Side-chain swaps in an antibody Fv designed against an ABM domain-containing protein

The target is an ABM domain-containing protein from Hymenobacter metallicola, possibly a single domain of it: MDSSHVQVARVVVNATKLDQYRAALKEQVETSMRIEPGVLLLYAVADKKNLTHITLMERYASEAARQAHMKAPHFLKYRATVKEMVQSVVLVETTPIVLEAKPQRSGKF

The starting Fv, numbered sequentially along each chain, is: VH: EVQLVESGGGLVQPGGSLRLSCAASGFTFSDDSMHWVRQAPGKGLEWVAATDLISGKITYADSVKGRFTISADTSKNTAYLQMNSLRAEDTAVYYCARSTWGRLDTMDYWGQGTLVTVSS VL: DIQMTQSPSSLSASVGDRVTITCRASQSVSNNLAWYQQKPGKAPKLLIYSASILQSGVPSRFSGSRSGTDFTLTISSLQPEDFATYYCQQTLKGYTFGQGTKVEIK

The predicted pose of the binder on its target:
Amino acid sequence: MDSSHVQVARVVVNATKLDQYRAALKEQVETSMRIEPGVLLLYAVADKKNLTHITLMERYASEAARQAHMKAPHFLKYRATVKEMVQSVVLVETTPIVLEAKPQRSGKF
Amino acid sequence: EVQLVESGGGLVQPGGSLRLSCAASGFTFSDDSMHWVRQAPGKGLEWVAATDLISGKITYADSVKGRFTISADTSKNTAYLQMNSLRAEDTAVYYCARSTWGRLDTMDYWGQGTLVTVSS
Amino acid sequence: DIQMTQSPSSLSASVGDRVTITCRASQSVSNNLAWYQQKPGKAPKLLIYSASILQSGVPSRFSGSRSGTDFTLTISSLQPEDFATYYCQQTLKGYTFGQGTKVEIK
């Protein structure tokens, strides 16, 4: 049974750095999902009414997996790179109510 | 409520050593950075050292590299500054402070400070 | 290293005055600039982070702005409790403070 940790991040991005931020975020997320088995989900979305307001949903297999992610070289590179691109980051610890996703089709995984 | 309490200051001779402590309450050491910032009598603020509690990255001001060591004990919710080879120029009130990446590493909570006096 | 130069080093003003303090970074720090207030015998208090974002609990008469490497702290209507020394700090590369600006009430 999944005893995963779920965290929400709310990021406000400097408007003049938005394209650079999204590129750095995409690289970090894609790397994490490829090479960190303990990172189960990283969804990043922008508010349609204000594209500088970005929300991340993060799901980790455990607290240890979250700690490993936070210490990973690609995440530390991302954090250093985007520090000049953002105005704020709010991390919200959550208690899951329900965690559902549809299975992917065979061969698509 | 977040509270930081420094201790361990005092009078010491040049070349001596002193260990400062910063006991934290109202939050648990986790995703924060802890800092030491000093202020010589009648002077401005000078950043001294930082430890990022998640990554383990430690940084020092050039003026203290090789002489001071910052550390933390998460089980005691306490940060430390070991100060060796002390000089008269190290005389100051030493503050500990907390920062978060979310506020771009600015220091949102400060202790009240502990006085270190280095004189012969 | 990034140097932070504040001006003026001190000023005197009357209650109700608009007060402006400036801080110049020796190179770009983006929005990684904070302002602190320190009263005599007390620890510094965070006023503004990210150049312009007001810390919770700070009166709205305080504001911050950025133009390139020049940063400004403004107190729109000076109050008696605003007598203090103000520091800027960059946090992009290292944690460098400006030298401070002492604000005295006439």

Nothing here is measured at the bench, as all structures and effects on binding are a model's predictions.

The first mutant, VH D31E in CDR-H1, improves predicted binding and becomes the baseline. Both acids form a salt bridge with target R66, but the longer glutamate also rests against target M70. That reach may outweigh its closeness to the like charge of target E63.

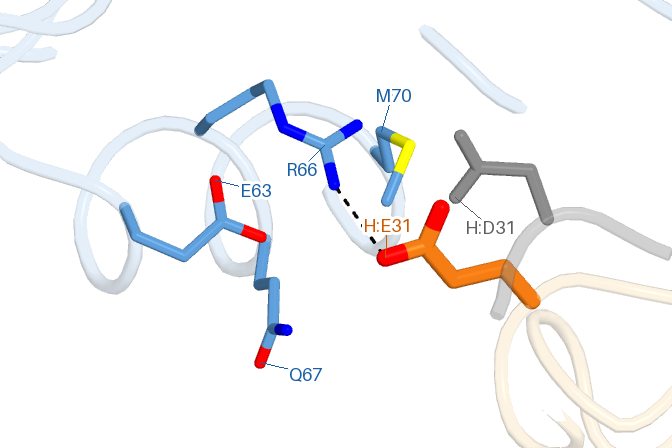
VH D31E is shown with target E63, R66, Q67 and M70, with the old side chain gray, the new one orange and target residues blue. Dashes in these pictures mark polar contacts in a single prediction; a bond that most other predictions lack is treated as absent in the text.

VH E31W/I54M with VL S50Q comes out behind in the prediction and is dropped. Tryptophan keeps target M70 and trades the salt bridge for packing on target L91, methionine touches target Q67 as well as M70, and glutamine shifts a hydrogen bond from the backbone of target Q87 to V86. The lost charge pair is one plausible cost.

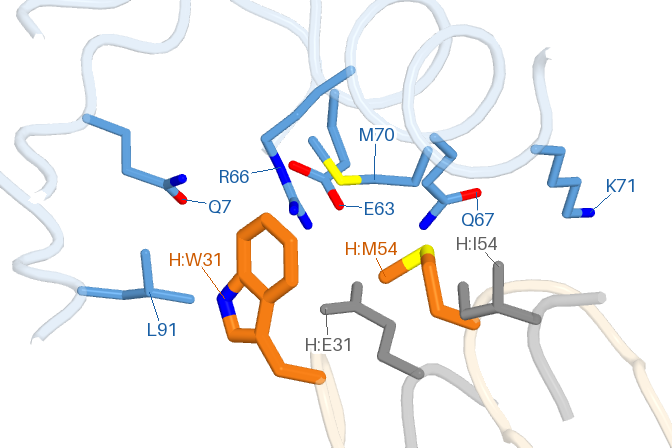
VH E31W/I54M is shown with target R66, Q67, M70 and L91.

VH S55F, in CDR-H2, is a far poorer predicted binder. The serine sits against L76 on a target helix, whereas the mutant cannot be placed with confidence. There may be too little room here for a ring.

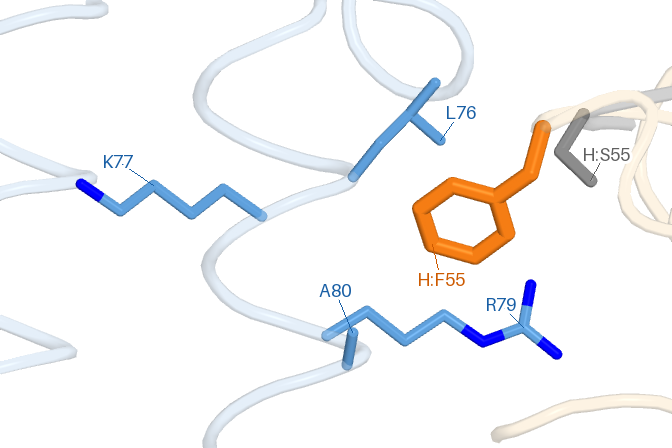
VH S55F is shown with target L76, K77, R79 and A80.

With VH E31K and VL N32Q/L92Q, the modelled interface deteriorates sharply. Lysine pairs with target E93 but brings positive charge beside target R66. VL Q32 gains a hydrogen bond to the backbone of target K83, while VL Q92 only grazes target E84, and VH G102 loses its backbone bond to target V89. Repulsion and lost contacts may both contribute.

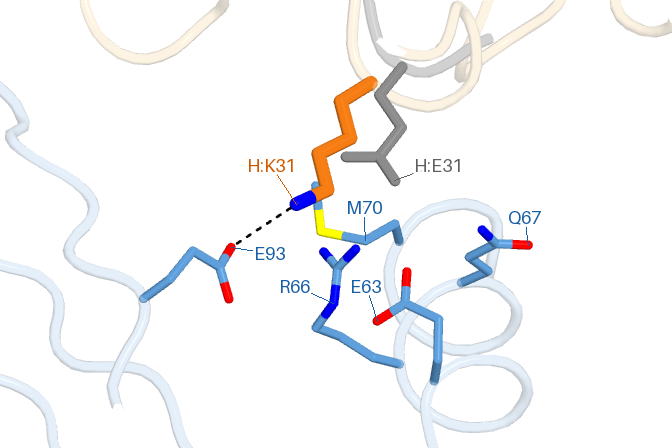
VH E31K is shown with target E63, R66 and E93.

VH G102I/M107P with VL N31Q comes out ahead in the prediction, and all three swaps enter the baseline. In CDR-H3, isoleucine exchanges glycine's backbone hydrogen bond for nonpolar packing on target strand residues V89 and L91, while VH position 107 has no stable target contact before or after. In CDR-L1, glutamine bonds to target N14 and the backbone of E84 and V86, where the shorter asparagine hardly reaches the target. VH L104 also gains contact with target V86, and VH E31 leaves target M70. No single swap can take the credit.

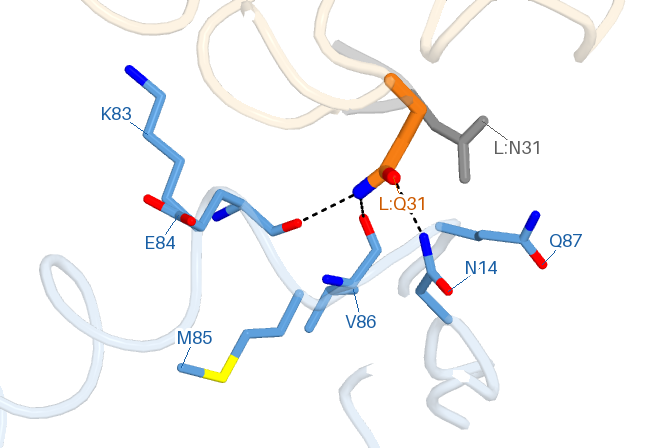
VL N31Q is shown with target N14, E84, V86 and Q87.

VL S50Y/L92F greatly reduces predicted binding and yields no reliable placement. In the baseline, the CDR-L2 serine bonds to the backbone of target Q87 and the CDR-L3 leucine lies against target K83 and E84. Either ring could be too bulky.

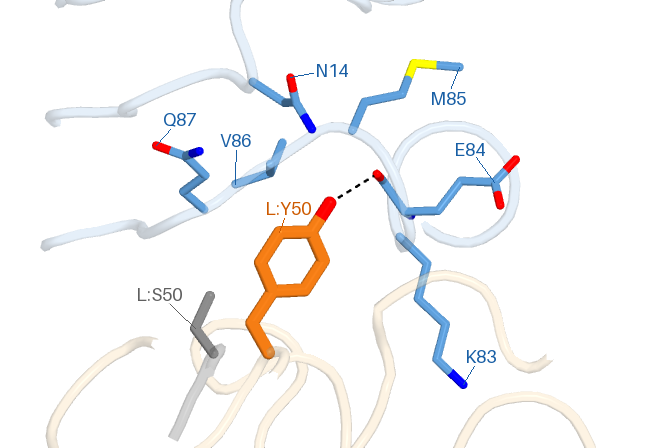
VL S50Y is shown with target N14, V86 and Q87.

VL S30T, in CDR-L1, is a poorer predicted binder. Threonine still touches target E84 but lacks serine's hydrogen bond to its backbone. VL Q31 loses its own bond there, and VH L104 leaves target V86, suggesting that one added methyl group can unsettle a wider network.

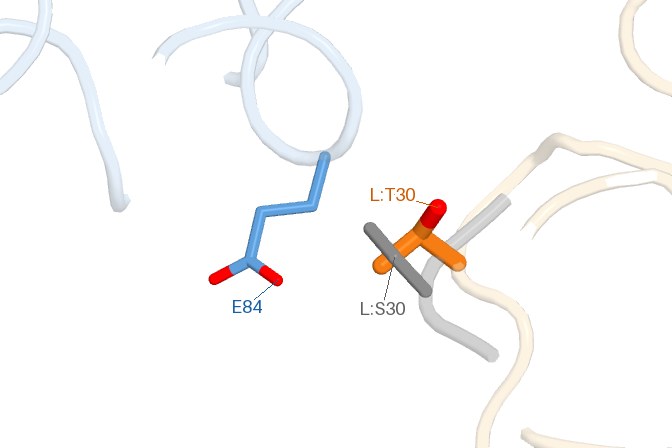
VL S30T is shown with target E84.

VH D52N/W101M with VL N32T falls far behind in the prediction. The mutant has no trustworthy binding geometry. In the baseline, the aspartate pairs with target R79, the tryptophan covers target R79 and V89, and the asparagine bonds to the backbone of target K83. Any of these could matter.

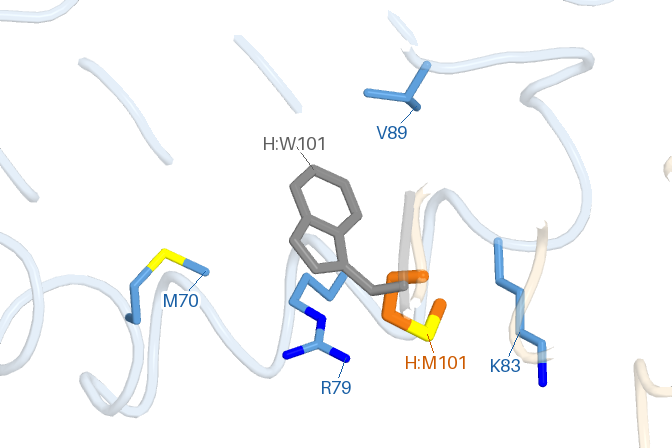
VH W101M is laid onto the earlier design's pose, with target M70, R79, K83 and V89.

With VH I54L and VL T91V, the modelled interface improves, and both swaps are carried forward. The CDR-H2 leucine keeps isoleucine's contacts with target M70 and K71 and adds L76. The CDR-L3 valine retains a hydrogen bond to target K83, made through its own backbone. Leucine's branching may fit the helical surface better, although neither swap is tested alone. The gain comes despite loss of the salt bridge between VH D52 and target R79.

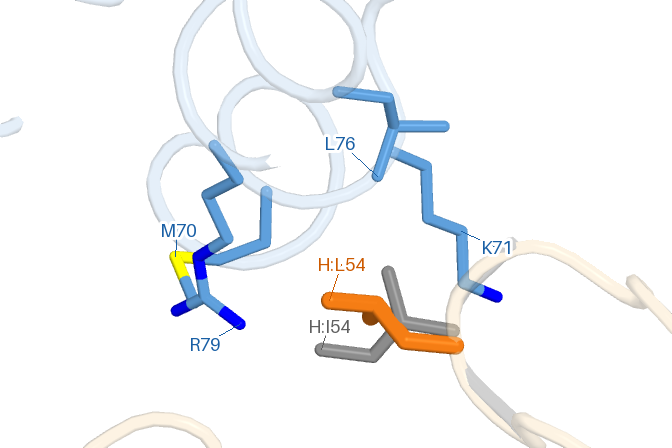
VH I54L is shown with target M70, K71, L76 and R79.

VH W101D/L104E with VL N32H is a much poorer predicted binder, and its position on the target is uncertain. Acids replace hydrophobic residues that cover target R79, V89, V86 and Q87, and histidine replaces the asparagine bonded to target K83. Burying charge against the valines is probably unfavorable.

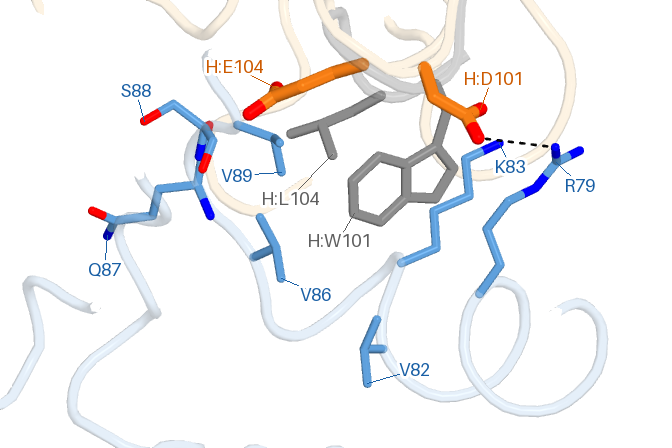
VH W101D/L104E is shown with target R79, V86, Q87 and V89.

VH L54W strongly reduces predicted binding. Tryptophan touches target L76 and R79 but gives up M70 and K71, perhaps because it cannot fit leucine's space. VL L92 also loses target K83, and new polar contacts from VH D105 and VL S30 do not compensate.

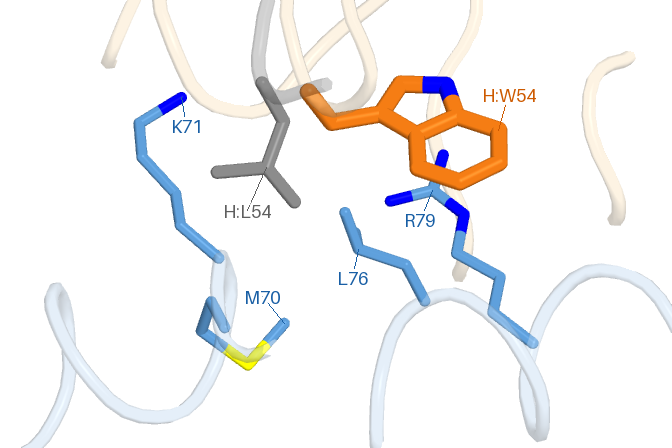
VH L54W is shown with target M70, K71, L76 and R79.

VH L104F, in CDR-H3, comes out behind in the prediction. The ring keeps target V86 and Q87 and adds S88 and V89, while VH W101 gains packing and VH D52 regains its salt bridge. VH L54 does lose target L76, but the contacts do not clearly explain the result.

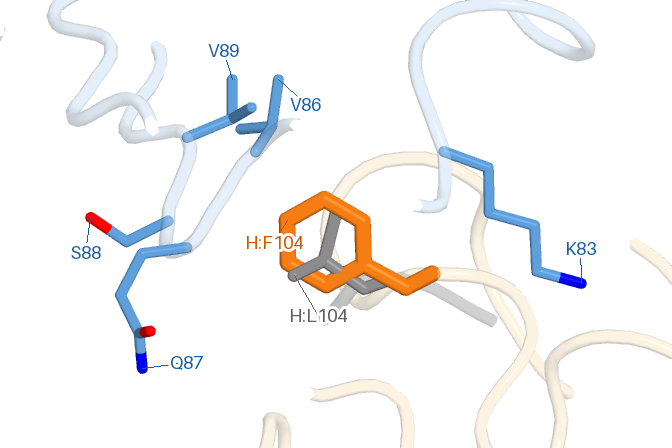
VH L104F is shown with target V86, Q87, S88 and V89.

With VH L54H, the modelled interface deteriorates markedly. Histidine stays against target M70 and K71 and bonds to the M70 backbone, but loses L76. Since polar contacts gained elsewhere do not rescue it, this site appears to prefer an aliphatic side chain.

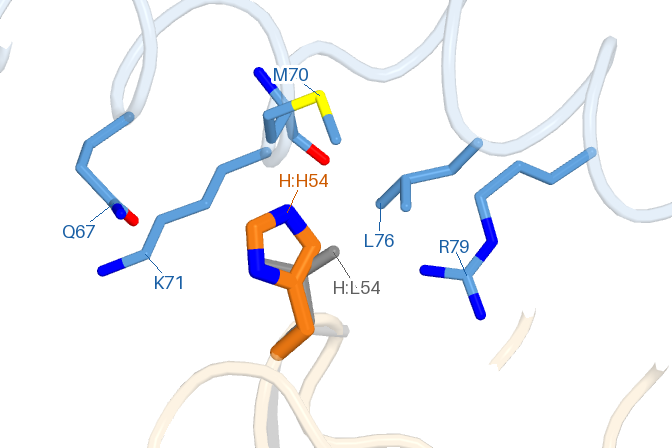
VH L54H is shown with target M70, K71 and L76.

Combining VH L54H with VL S52T/L92Y also leaves predicted binding far lower, with no dependable model of the complex. In the baseline, VL S52 only brushes target Q87, while VL L92 rests on target K83 and E84. The histidine is damaging by itself, so the VL swaps cannot be judged.

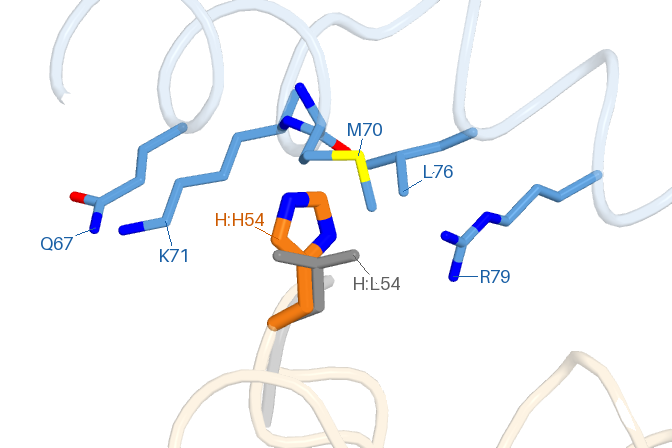
VH L54H is laid onto the earlier design's pose, with target M70, K71 and L76.

VH E31D with VL N32T is a far poorer predicted binder. Aspartate keeps the salt bridge to target R66, but threonine loses asparagine's hydrogen bond to the backbone of target K83. That loss is a likely contributor, though the first mutant suggests that returning to aspartate also has a cost.

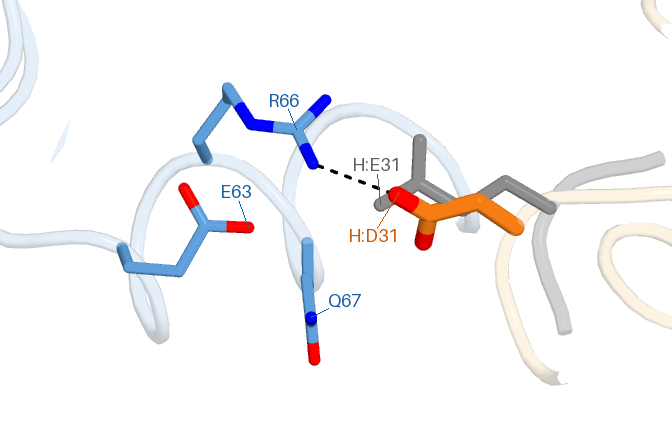
VH E31D is shown with target E63, R66 and Q67.

VH L54F/L104K with VL N32E comes out far behind in the prediction, which settles on no clear arrangement of the complex. A ring replaces the leucine lying against target M70, K71 and L76, a positive charge replaces the leucine on target V86 and Q87, and an acid replaces the asparagine bonded to the backbone of target K83. Added bulk and buried charge are both plausible causes, but they cannot be separated.

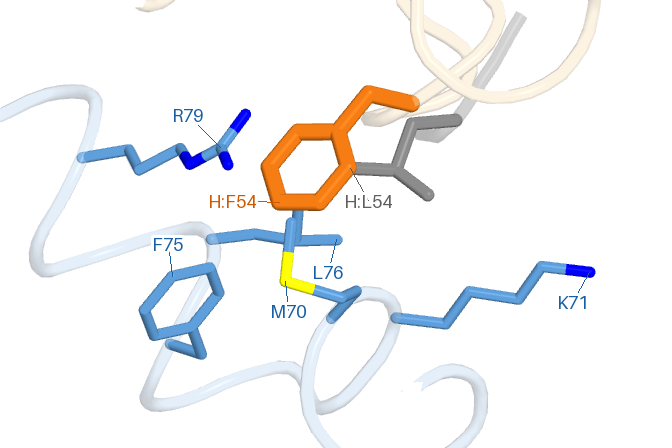
VH L54F is laid onto the earlier design's pose, with target M70, K71, F75, L76 and R79.

With VH E31Y/I102G, predicted binding is reduced. Tyrosine bonds to target Q67 and lies against Q67 and M70, but forfeits the salt bridge with target R66. Glycine recovers its backbone bond to target V89 at the expense of packing on V89 and L91, and VH L54 loses target L76. Together these exchanges seem to cost more than they return.

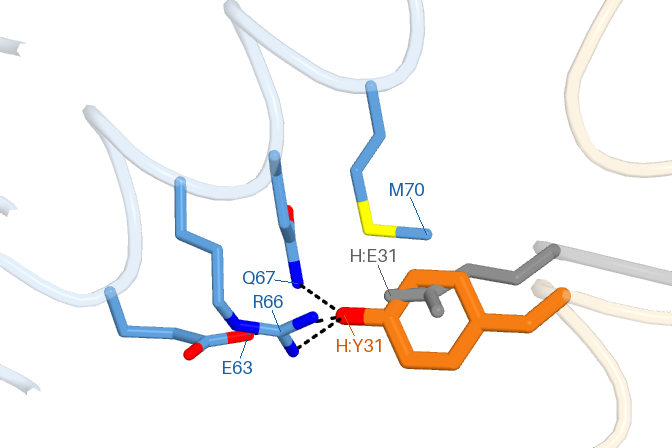
VH E31Y is shown with target E63, R66, Q67 and M70.

VH L104F with VL S30E/S50P is a much poorer predicted binder. Glutamate pairs with target K17 but sits near the like charge of target E84, and proline merely rests on target Q87, so both serines' hydrogen bonds to the target backbone disappear. Phenylalanine keeps target V86 and exchanges Q87 for K83 and V89. Because it costs less on its own, the VL swaps probably add to the loss.

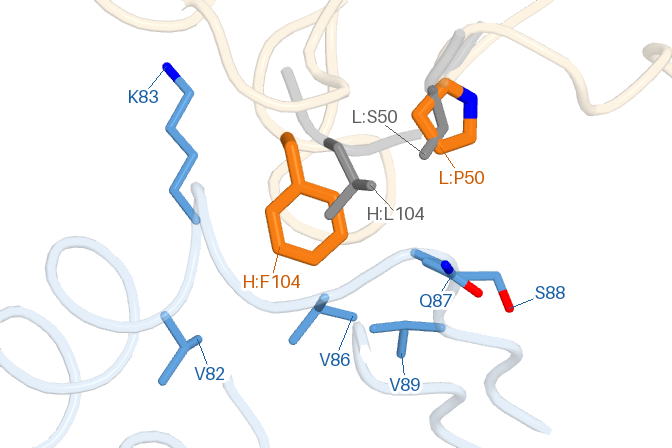
VH L104F and VL S50P are shown with target K83, V86, Q87 and V89.

The best design is the last baseline, carrying VH D31E/I54L/G102I/M107P and VL N31Q/T91V. It is a far better predicted binder than the starting Fv, and its interface is modelled with confidence. Its sequence is: VH: EVQLVESGGGLVQPGGSLRLSCAASGFTFSEDSMHWVRQAPGKGLEWVAATDLLSGKITYADSVKGRFTISADTSKNTAYLQMNSLRAEDTAVYYCARSTWIRLDTPDYWGQGTLVTVSS VL: DIQMTQSPSSLSASVGDRVTITCRASQSVSQNLAWYQQKPGKAPKLLIYSASILQSGVPSRFSGSRSGTDFTLTISSLQPEDFATYYCQQVLKGYTFGQGTKVEIK

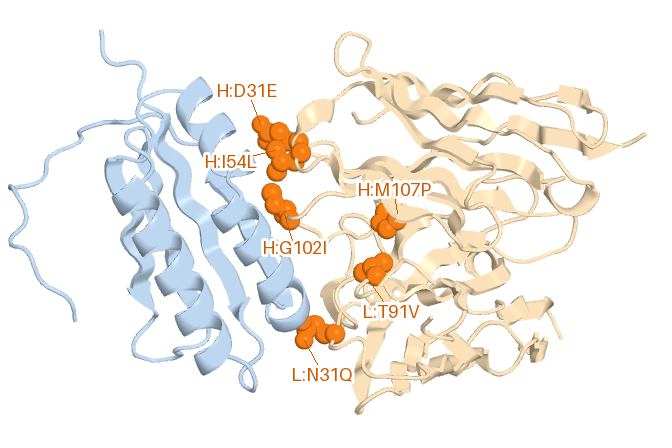
The whole final complex is shown with the target pale blue, the binder pale orange and the side chains that differ from the start as orange spheres.

Against this target, the predictions favor nonpolar VH side chains of the right size, flanked by acids. Leucine at VH 54 spans target M70, K71 and L76, beside a small serine at VH 55. In CDR-H3, VH W101, I102 and L104 cover target R79, V86, Q87, V89 and L91. Glutamate is the preferred partner for target R66 at VH 31, and VH D105, which is never varied, pairs with target K83.

From VL, the predictions favor polar side chains that hydrogen-bond to the target backbone between K83 and Q87, namely S30, Q31, N32 and S50, with aliphatic V91 and L92 nearby. Several of these preferences are inferred from combined swaps. The predictions disfavor rings at VH 54, 55 and 104 and threonine at VL 30, and probably also positive charge at VH 31, charge at VH 101 or 104, and swaps that remove the VL hydrogen bonds. Extra contacts alone do not ensure better predicted binding.